The target is ribosome hibernation promoting factor from Bacteroidota, with residues written unprefixed: MNYTENYEGIKLDVQAVDIEISDAIQESIRKKIAKLKRHAKKIDSIDVYFKEEANQATNTKSVRMRVGVPGNDVFAQDEGDNWYQLLDNVEDKLVRQLQKK

The starting antibody Fv, with heavy (H:) and light (L:) chains each numbered sequentially, is: VH: EVQLQESGPSLVKPSQTLSLTCSVTGDSDTGIDWSWIRKFPGNKLEYMGYITYLGDTGYHPSLKSRISITRDTSKNQHYLQLSSVTTEDTATYYCANEDLDYWGEGTLVTVSA VL: DIVLTQSPATLSVTPGDSVSLSCRASQSIDQLLHWYQQKSHESPRLLIKYATYLESGIPSRFSGSGSGTDFTLSINSVETEDFGMYFCQQVDDDSSTFGGGTKLEIK

A model of the two together, with the target as the first chain:
Amino acid sequence: MNYTENYEGIKLDVQAVDIEISDAIQESIRKKIAKLKRHAKKIDSIDVYFKEEANQATNTKSVRMRVGVPGNDVFAQDEGDNWYQLLDNVEDKLVRQLQKK
Amino acid sequence: EVQLQESGPSLVKPSQTLSLTCSVTGDSDTGIDWSWIRKFPGNKLEYMGYITYLGDTGYHPSLKSRISITRDTSKNQHYLQLSSVTTEDTATYYCANEDLDYWGEGTLVTVSA
Amino acid sequence: DIVLTQSPATLSVTPGDSVSLSCRASQSIDQLLHWYQQKSHESPRLLIKYATYLESGIPSRFSGSGSGTDFTLSINSVETEDFGMYFCQQVDDDSSTFGGGTKLEIK
Repeated sequence: MNYTENYEGIKLDVQAVDIEISDAIQESIRKKIAKLKRHAKKIDSIDVYFKEEANQATNTKSVRMRVGVPGNDVFAQDEGDNWYQLLDNVEDKLVRQLQKK
Repeated sequence: EVQLQESGPSLVKPSQTLSLTCSVTGDSDTGIDWSWIRKFPGNKLEYMGYITYLGDTGYHPSLKSRISITRDTSKNQHYLQLSSVTTEDTATYYCANEDLDYWGEGTLVTVSA
Repeated sequence: DIVLTQSPATLSVTPGDSVSLSCRASQSIDQLLHWYQQKSHESPRLLIKYATYLESGIPSRFSGSGSGTDFTLSINSVETEDFGMYFCQQVDDDSSTFGGGTKLEIK
């Protein structure tokens, strides 16, 4: 499942290989964007990648995010077993990078 | 480790404003968001609201007209004000981080004439 | 409003028993549910995030399962320090509602 939307002036691209993104996950992404906006002067775009590995017993899920800002983009990723916790972890990493700019 | 401590009066009269302070110590991050929770007699918990590190707030809808959460980052403190209290506001009040994995010890506030 | 109904209200067990505590939501909240423990005279302690994620420092005898409306906290081989109150919390909307709790007590 892939989709693109304009969320509050930000181009959001979401890619999920063989994964259906629920309304609840989509809303969680929007909440993360709102928090990221508080840590940057301007965000132009955000890419979110969801991936699931079929052949692992644990840590089968991964989330990667890229935040397009003036200057160098920031990005983070994490692996685990729960999409909501992975989004929290990736957001925390991105927030710390944005605070240093 | 982050440590949180609530302080304020233990007795408040009806119609007054309840005011509590949460003091934060330890390896705190100035980028942390903070929450207030209360526990009523009878063991019911209520999430009251939060304040972000930038000062934005969100409140439980039932409290929105009477609640105010503020912070002073220079003192590592955040504050709860609840106006027009009644005996139904008698509870143990806790401060916590946004994820609710660090809690204060709680302080009992009794609202009584 | 999202209502969380916890059952049973009280569960009496002997140390070494395995137990399951139920939390039911009035509408689907996907996995947006947390579990807490509160022992007498202590503050609540976060156990499980997002229905299934075991919080760091929590013993592996605790586990969570469920999605949608039906959620379970499981304790394999209850220990004496596990007695107390257990609460679920929905984090789907800003009201962040808690359930009424289940008391786990010694038989």

Every structure and outcome here is predicted, and none comes from measurement.

## L:T52H

L:T52, in CDR-L2, hydrogen-bonds to the target's N82. What is the predicted effect of L:T52H on binding?

Negative, and strongly so. The mutant cannot be placed reliably on the target. Histidine can form hydrogen bonds too, but its ring probably cannot make this one from where the short threonine sits. The starting design remains our baseline.

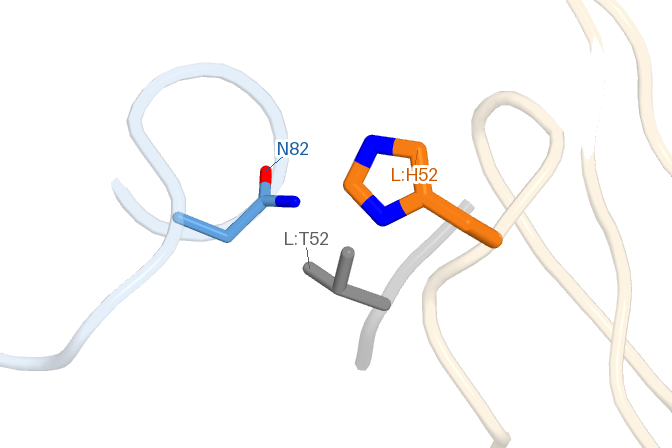
L:T52H near N82, with the old side chain gray, the new one orange and the target residue blue. Dashes in these pictures mark polar contacts in a single prediction; the discussion ignores those that don't recur across predictions.

## L:E55M

Further along that loop, L:E55 has no lasting contact with the target. Is L:E55M harmful or helpful to the complex?

Neither; it is predicted to be roughly neutral. Methionine finds no partner either, and although H:T52 now rests against R38 elsewhere, that brings no clear gain. We keep the glutamate.

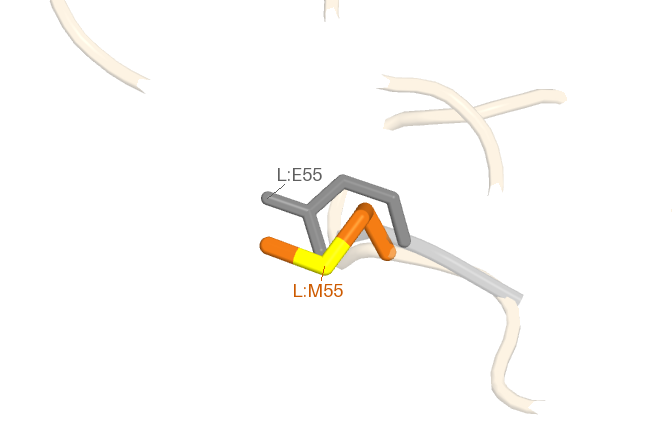
L:E55M, with no target residue near enough to draw.

## H:D29I

H:D29, in CDR-H1, also lacks a regular partner. Does H:D29I make this antibody a better binder?

No, in the prediction it is about the same. Isoleucine does not engage the target, so trading a charge for a hydrophobic group presumably has little to act on. The baseline stands.

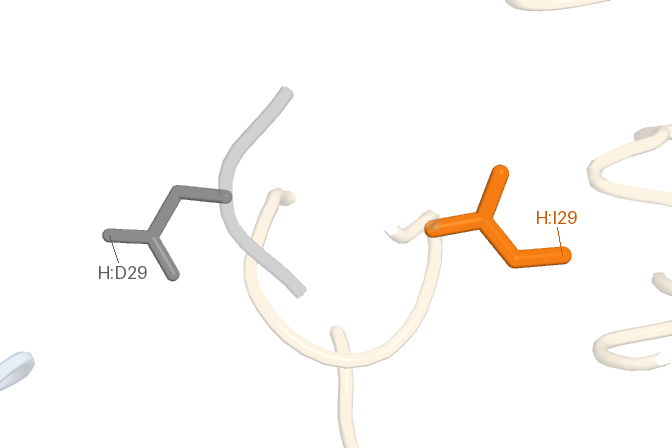
H:D29I, with the old binder overlaid on the new pose and no target residue within drawing range.

## L:Y50N

L:Y50, in CDR-L2, lies against Y84, Q85 and D88. It hydrogen-bonds to D88 and, through its backbone, to N82. Does L:Y50N bring stronger binding than the baseline's?

No, predicted binding weakens greatly, and no dependable pose emerges. Asparagine is polar but likely too small to cover the stretch of helix that the ring covers. Tyrosine stays.

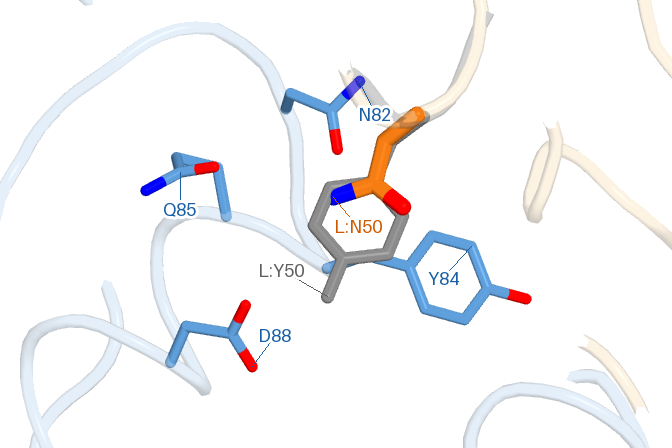
L:Y50N laid onto the earlier design's pose, beside N82, Y84, Q85 and D88.

## L:Y50K

Since L:Y50 touches the acidic D88, consider a longer, positive side chain there. Would L:Y50K hurt how the antibody sticks?

Yes, it is predicted to hurt badly. The mutant has no trustworthy placement on the target. A complementary charge apparently cannot replace a broad ring tipped with a hydroxyl, so we leave the baseline alone.

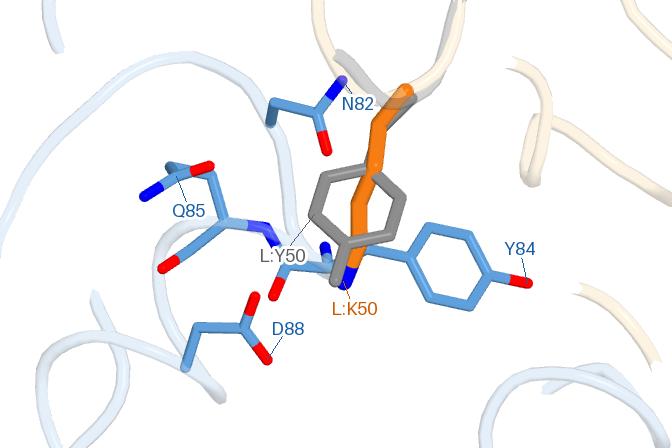
L:Y50K superimposed on the earlier design's pose, with N82, Y84, Q85 and D88.

## L:D92F

L:D92, in CDR-L3, only grazes the target's K31. Does L:D92F strengthen the antibody's hold?

Yes, it strengthens predicted binding. Yet phenylalanine touches K31 just as lightly, so the contacts do not explain the gain. We carry L:D92F forward in the new baseline.

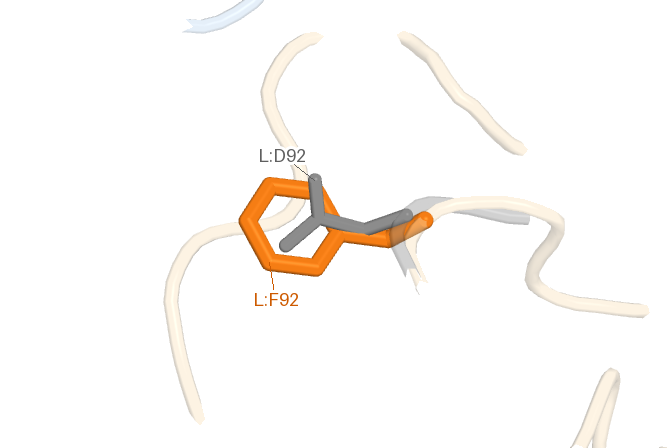
L:D92F, with no target residue close enough to appear.

## L:T52H with L:F92 in place

In this baseline, L:T52 still hydrogen-bonds to N82. What is the effect of L:T52H on computed binding now?

Strongly negative again. This time we have a pose to inspect: histidine loses N82 and finds no steady replacement. H:E98 gains a salt bridge to R38, which evidently does not compensate. The two results suggest that this site needs a small, well-placed polar group, and we keep threonine.

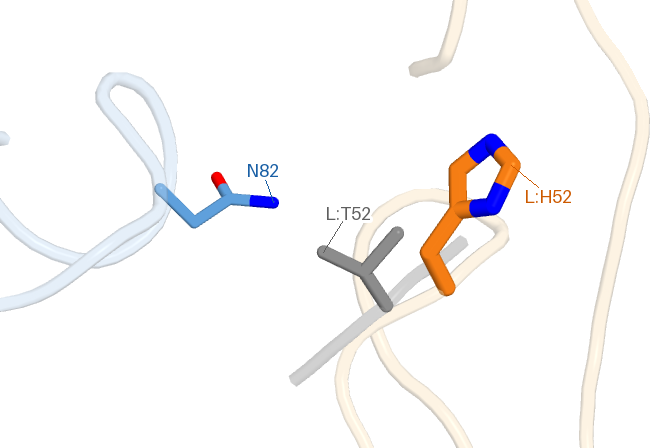
L:T52H shown with the target's N82.

## L:K49F

L:K49 belongs to the framework, yet it forms a salt bridge with D88. Is L:K49F harmful or helpful to the complex?

Very harmful, by prediction. No convincing bound arrangement is found. The likely cause is that phenylalanine removes D88's positive partner and sets a nonpolar ring beside the carboxylate. Lysine is retained.

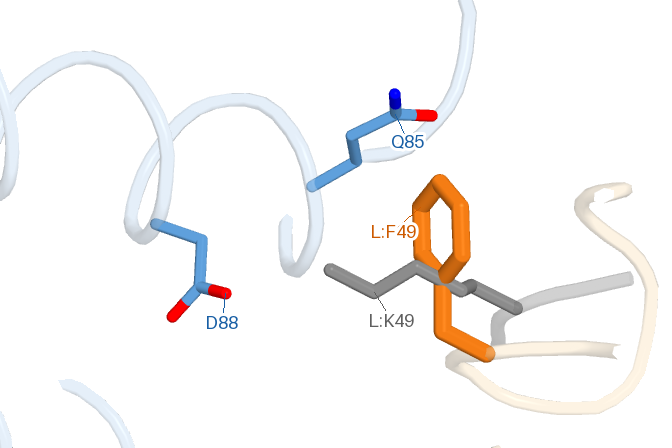
L:K49F beside the target's Q85 and D88.

## L:L32E

L:L32, in CDR-L1, nestles against Y84. Does L:L32E make a better binder?

No, a far worse one in the prediction, and its position on the target becomes uncertain. Glutamate probably spoils the nonpolar fit against Y84, and its charge would be costly to withdraw from water. We discard the mutation.

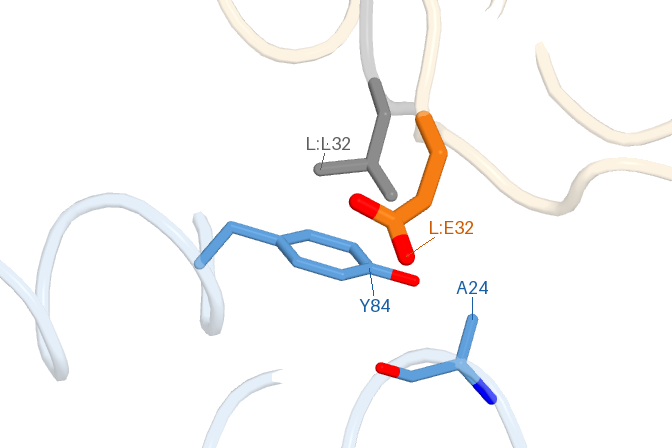
L:L32E with the target's A24 and Y84.

## L:L32P

Suppose the residue facing Y84 stays nonpolar but changes shape. Does L:L32P give stronger binding than the baseline has?

No, modelled binding weakens, though the loss is smaller than with glutamate. Proline still leans on Y84, so the contacts alone do not account for it. Its compact ring may fit less snugly or strain the loop. Leucine keeps its place.

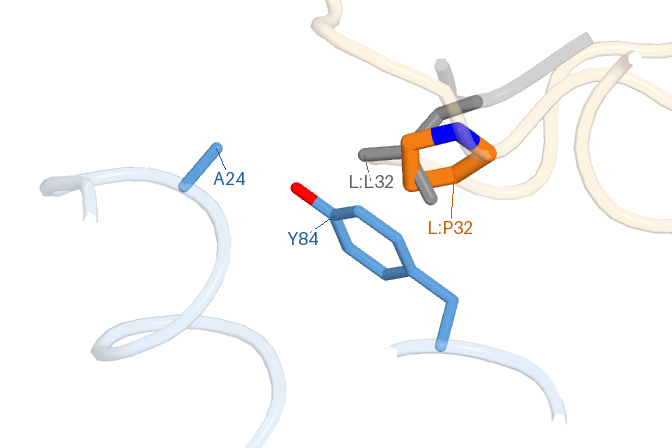
L:L32P alongside A24 and Y84 of the target.

## H:Y53K

H:Y53, in CDR-H2, rests on R38 and H39 and hydrogen-bonds to the backbone of R38. Would H:Y53K hurt how the antibody sticks?

No, little real effect is predicted. Lysine gives up those interactions and merely brushes H39. This tyrosine seems to contribute much less than L:Y50, a difference we could hardly guess from its contacts. With nothing gained, the baseline stays.

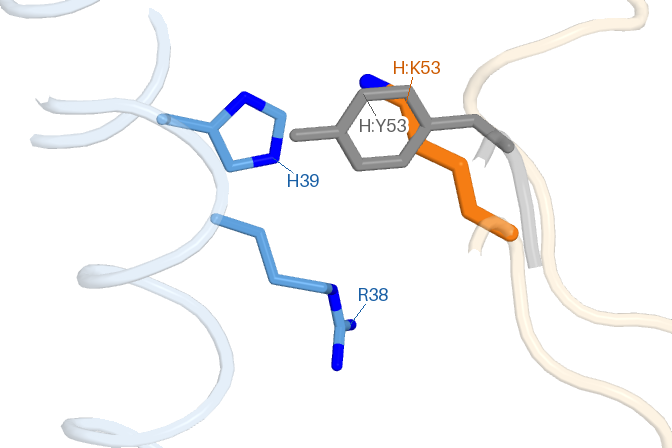
H:Y53K next to the target's R38 and H39.

## H:D33N

H:D33, in CDR-H1, makes a salt bridge with R38. Does H:D33N strengthen the hold on the target?

No, predicted binding gets weaker. Asparagine maintains no contact with the target. Because it is nearly the size and shape of aspartate, the missing negative charge is the likely cause. We keep aspartate.

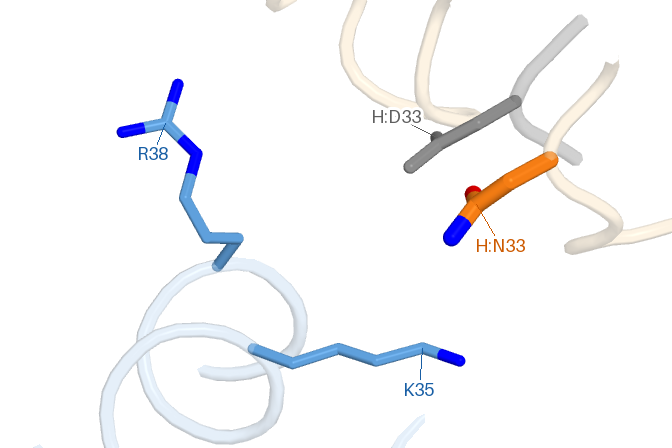
H:D33N with the target's K35 and R38.

## L:Y50L

Return to L:Y50, with its packing along Y84, Q85 and D88 and its hydrogen bonds to N82 and D88. What is the effect of the hydrophobic replacement L:Y50L?

Sharply negative for predicted binding, with no reliable pose. Polar, positive and aliphatic replacements have now all fared poorly. The site seems to need tyrosine's ring, its hydroxyl or both, and these mutants cannot tell us which. The baseline is unchanged.

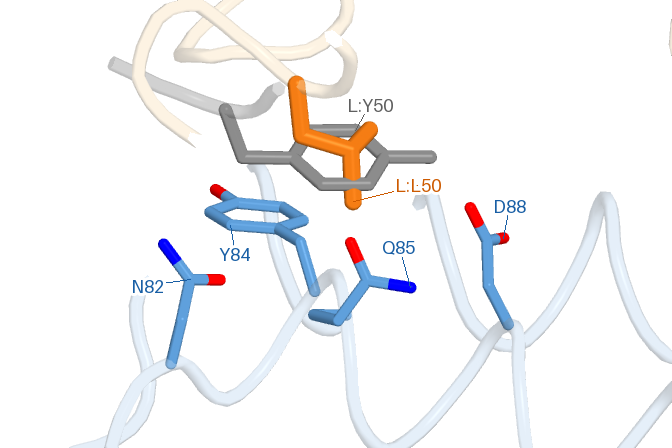
L:Y50L overlaid on the earlier design's pose, near N82, Y84, Q85 and D88.

## H:G31K

H:G31, in CDR-H1, makes only glancing contact with H39 and Q99. Is H:G31K harmful or helpful to the complex?

Helpful, the prediction says. Lysine lies against H39 and hydrogen-bonds to the backbone of R38. A positive residue beside arginine may look unpromising, but the gain probably comes from reach: lysine offers a long stem for packing and an amino group suited to a backbone carbonyl. H:G31K joins L:D92F in the baseline.

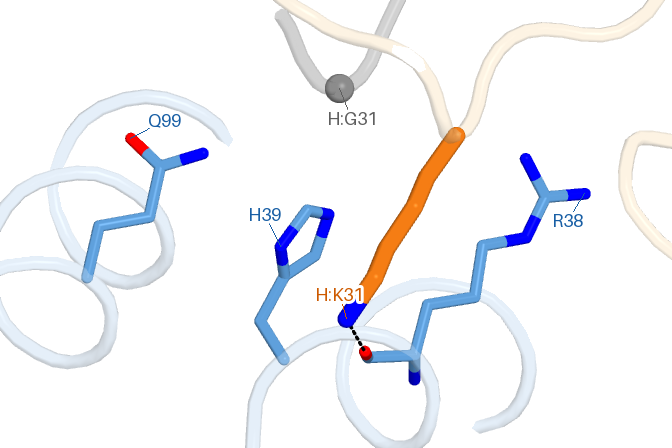
H:G31K among the target's R38, H39 and Q99.

## H:L54E

H:L54, in CDR-H2, touches R38 in the starting design but has no consistent contact in the present baseline. Does H:L54E make a better binder?

Yes, it is predicted to. Glutamate settles against R38 and forms a salt bridge with it. An acid likely suits this basic patch because it can engage arginine's charged end, which leucine cannot. We add H:L54E to the baseline.

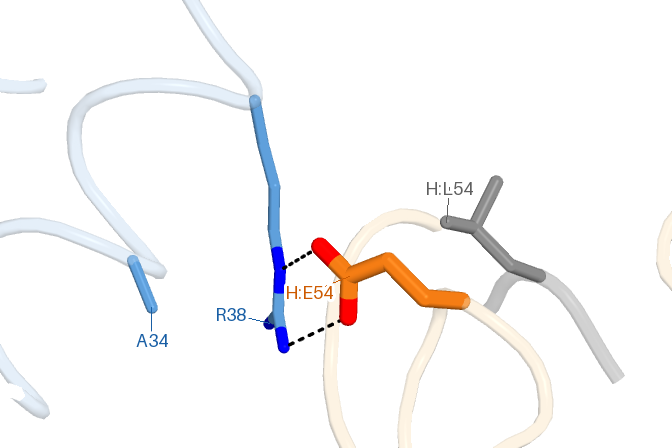
H:L54E near the target's A34 and R38.

## H:E98S

H:E98, in CDR-H3, forms a salt bridge with K35. Does H:E98S bring stronger binding than the baseline's?

No, computed binding roughly matches it. Serine loses the bridge and picks up no stable contact. Perhaps this charge pair only just repays the cost of shedding water, though the contacts do not show why it matters less than the one at H:D33. Glutamate stays.

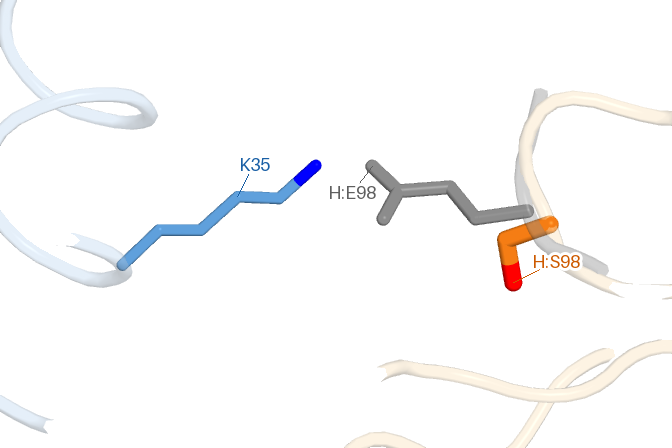
H:E98S with the target's K35.

## What this target wants

The best design overall carries L:D92F + H:G31K + H:L54E and is predicted to bind far better than the start: VH: EVQLQESGPSLVKPSQTLSLTCSVTGDSDTKIDWSWIRKFPGNKLEYMGYITYEGDTGYHPSLKSRISITRDTSKNQHYLQLSSVTTEDTATYYCANEDLDYWGEGTLVTVSA VL: DIVLTQSPATLSVTPGDSVSLSCRASQSIDQLLHWYQQKSHESPRLLIKYATYLESGIPSRFSGSGSGTDFTLSINSVETEDFGMYFCQQVFDDSSTFGGGTKLEIK

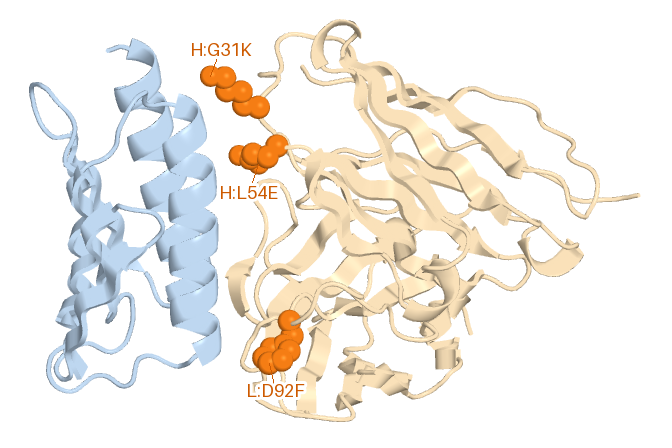
The whole final complex, with the target pale blue, the binder pale orange and the side chains of L:D92F + H:G31K + H:L54E as orange spheres.

The predictions favor a binder that holds two patches. Around N82, Y84, Q85 and D88, they favor the light chain's original residues: tyrosine at L:50, a positive partner for D88 at L:49, a small hydrogen-bonding threonine at L:52 and a nonpolar leucine against Y84 at L:32. Every replacement tried at these positions lowers predicted binding. L:D30, L:Q31 and L:Y53 also touch this patch, but their importance is untested.

Around R38 and H39, the predictions favor acids at H:33 and H:54 to pair with the arginine, and a long hydrogen-bond donor such as lysine at H:31. They also favor phenylalanine over aspartate at L:92, for no visible reason. H:53 and H:98 tolerate the replacements tried despite losing contacts, while hydrophobic residues at H:29 and L:55 gain nothing.

The changes to avoid, on these predictions, are replacing L:Y50, enlarging L:T52 to histidine, putting an acid or a proline at L:32, and removing the charge of L:K49 or H:D33.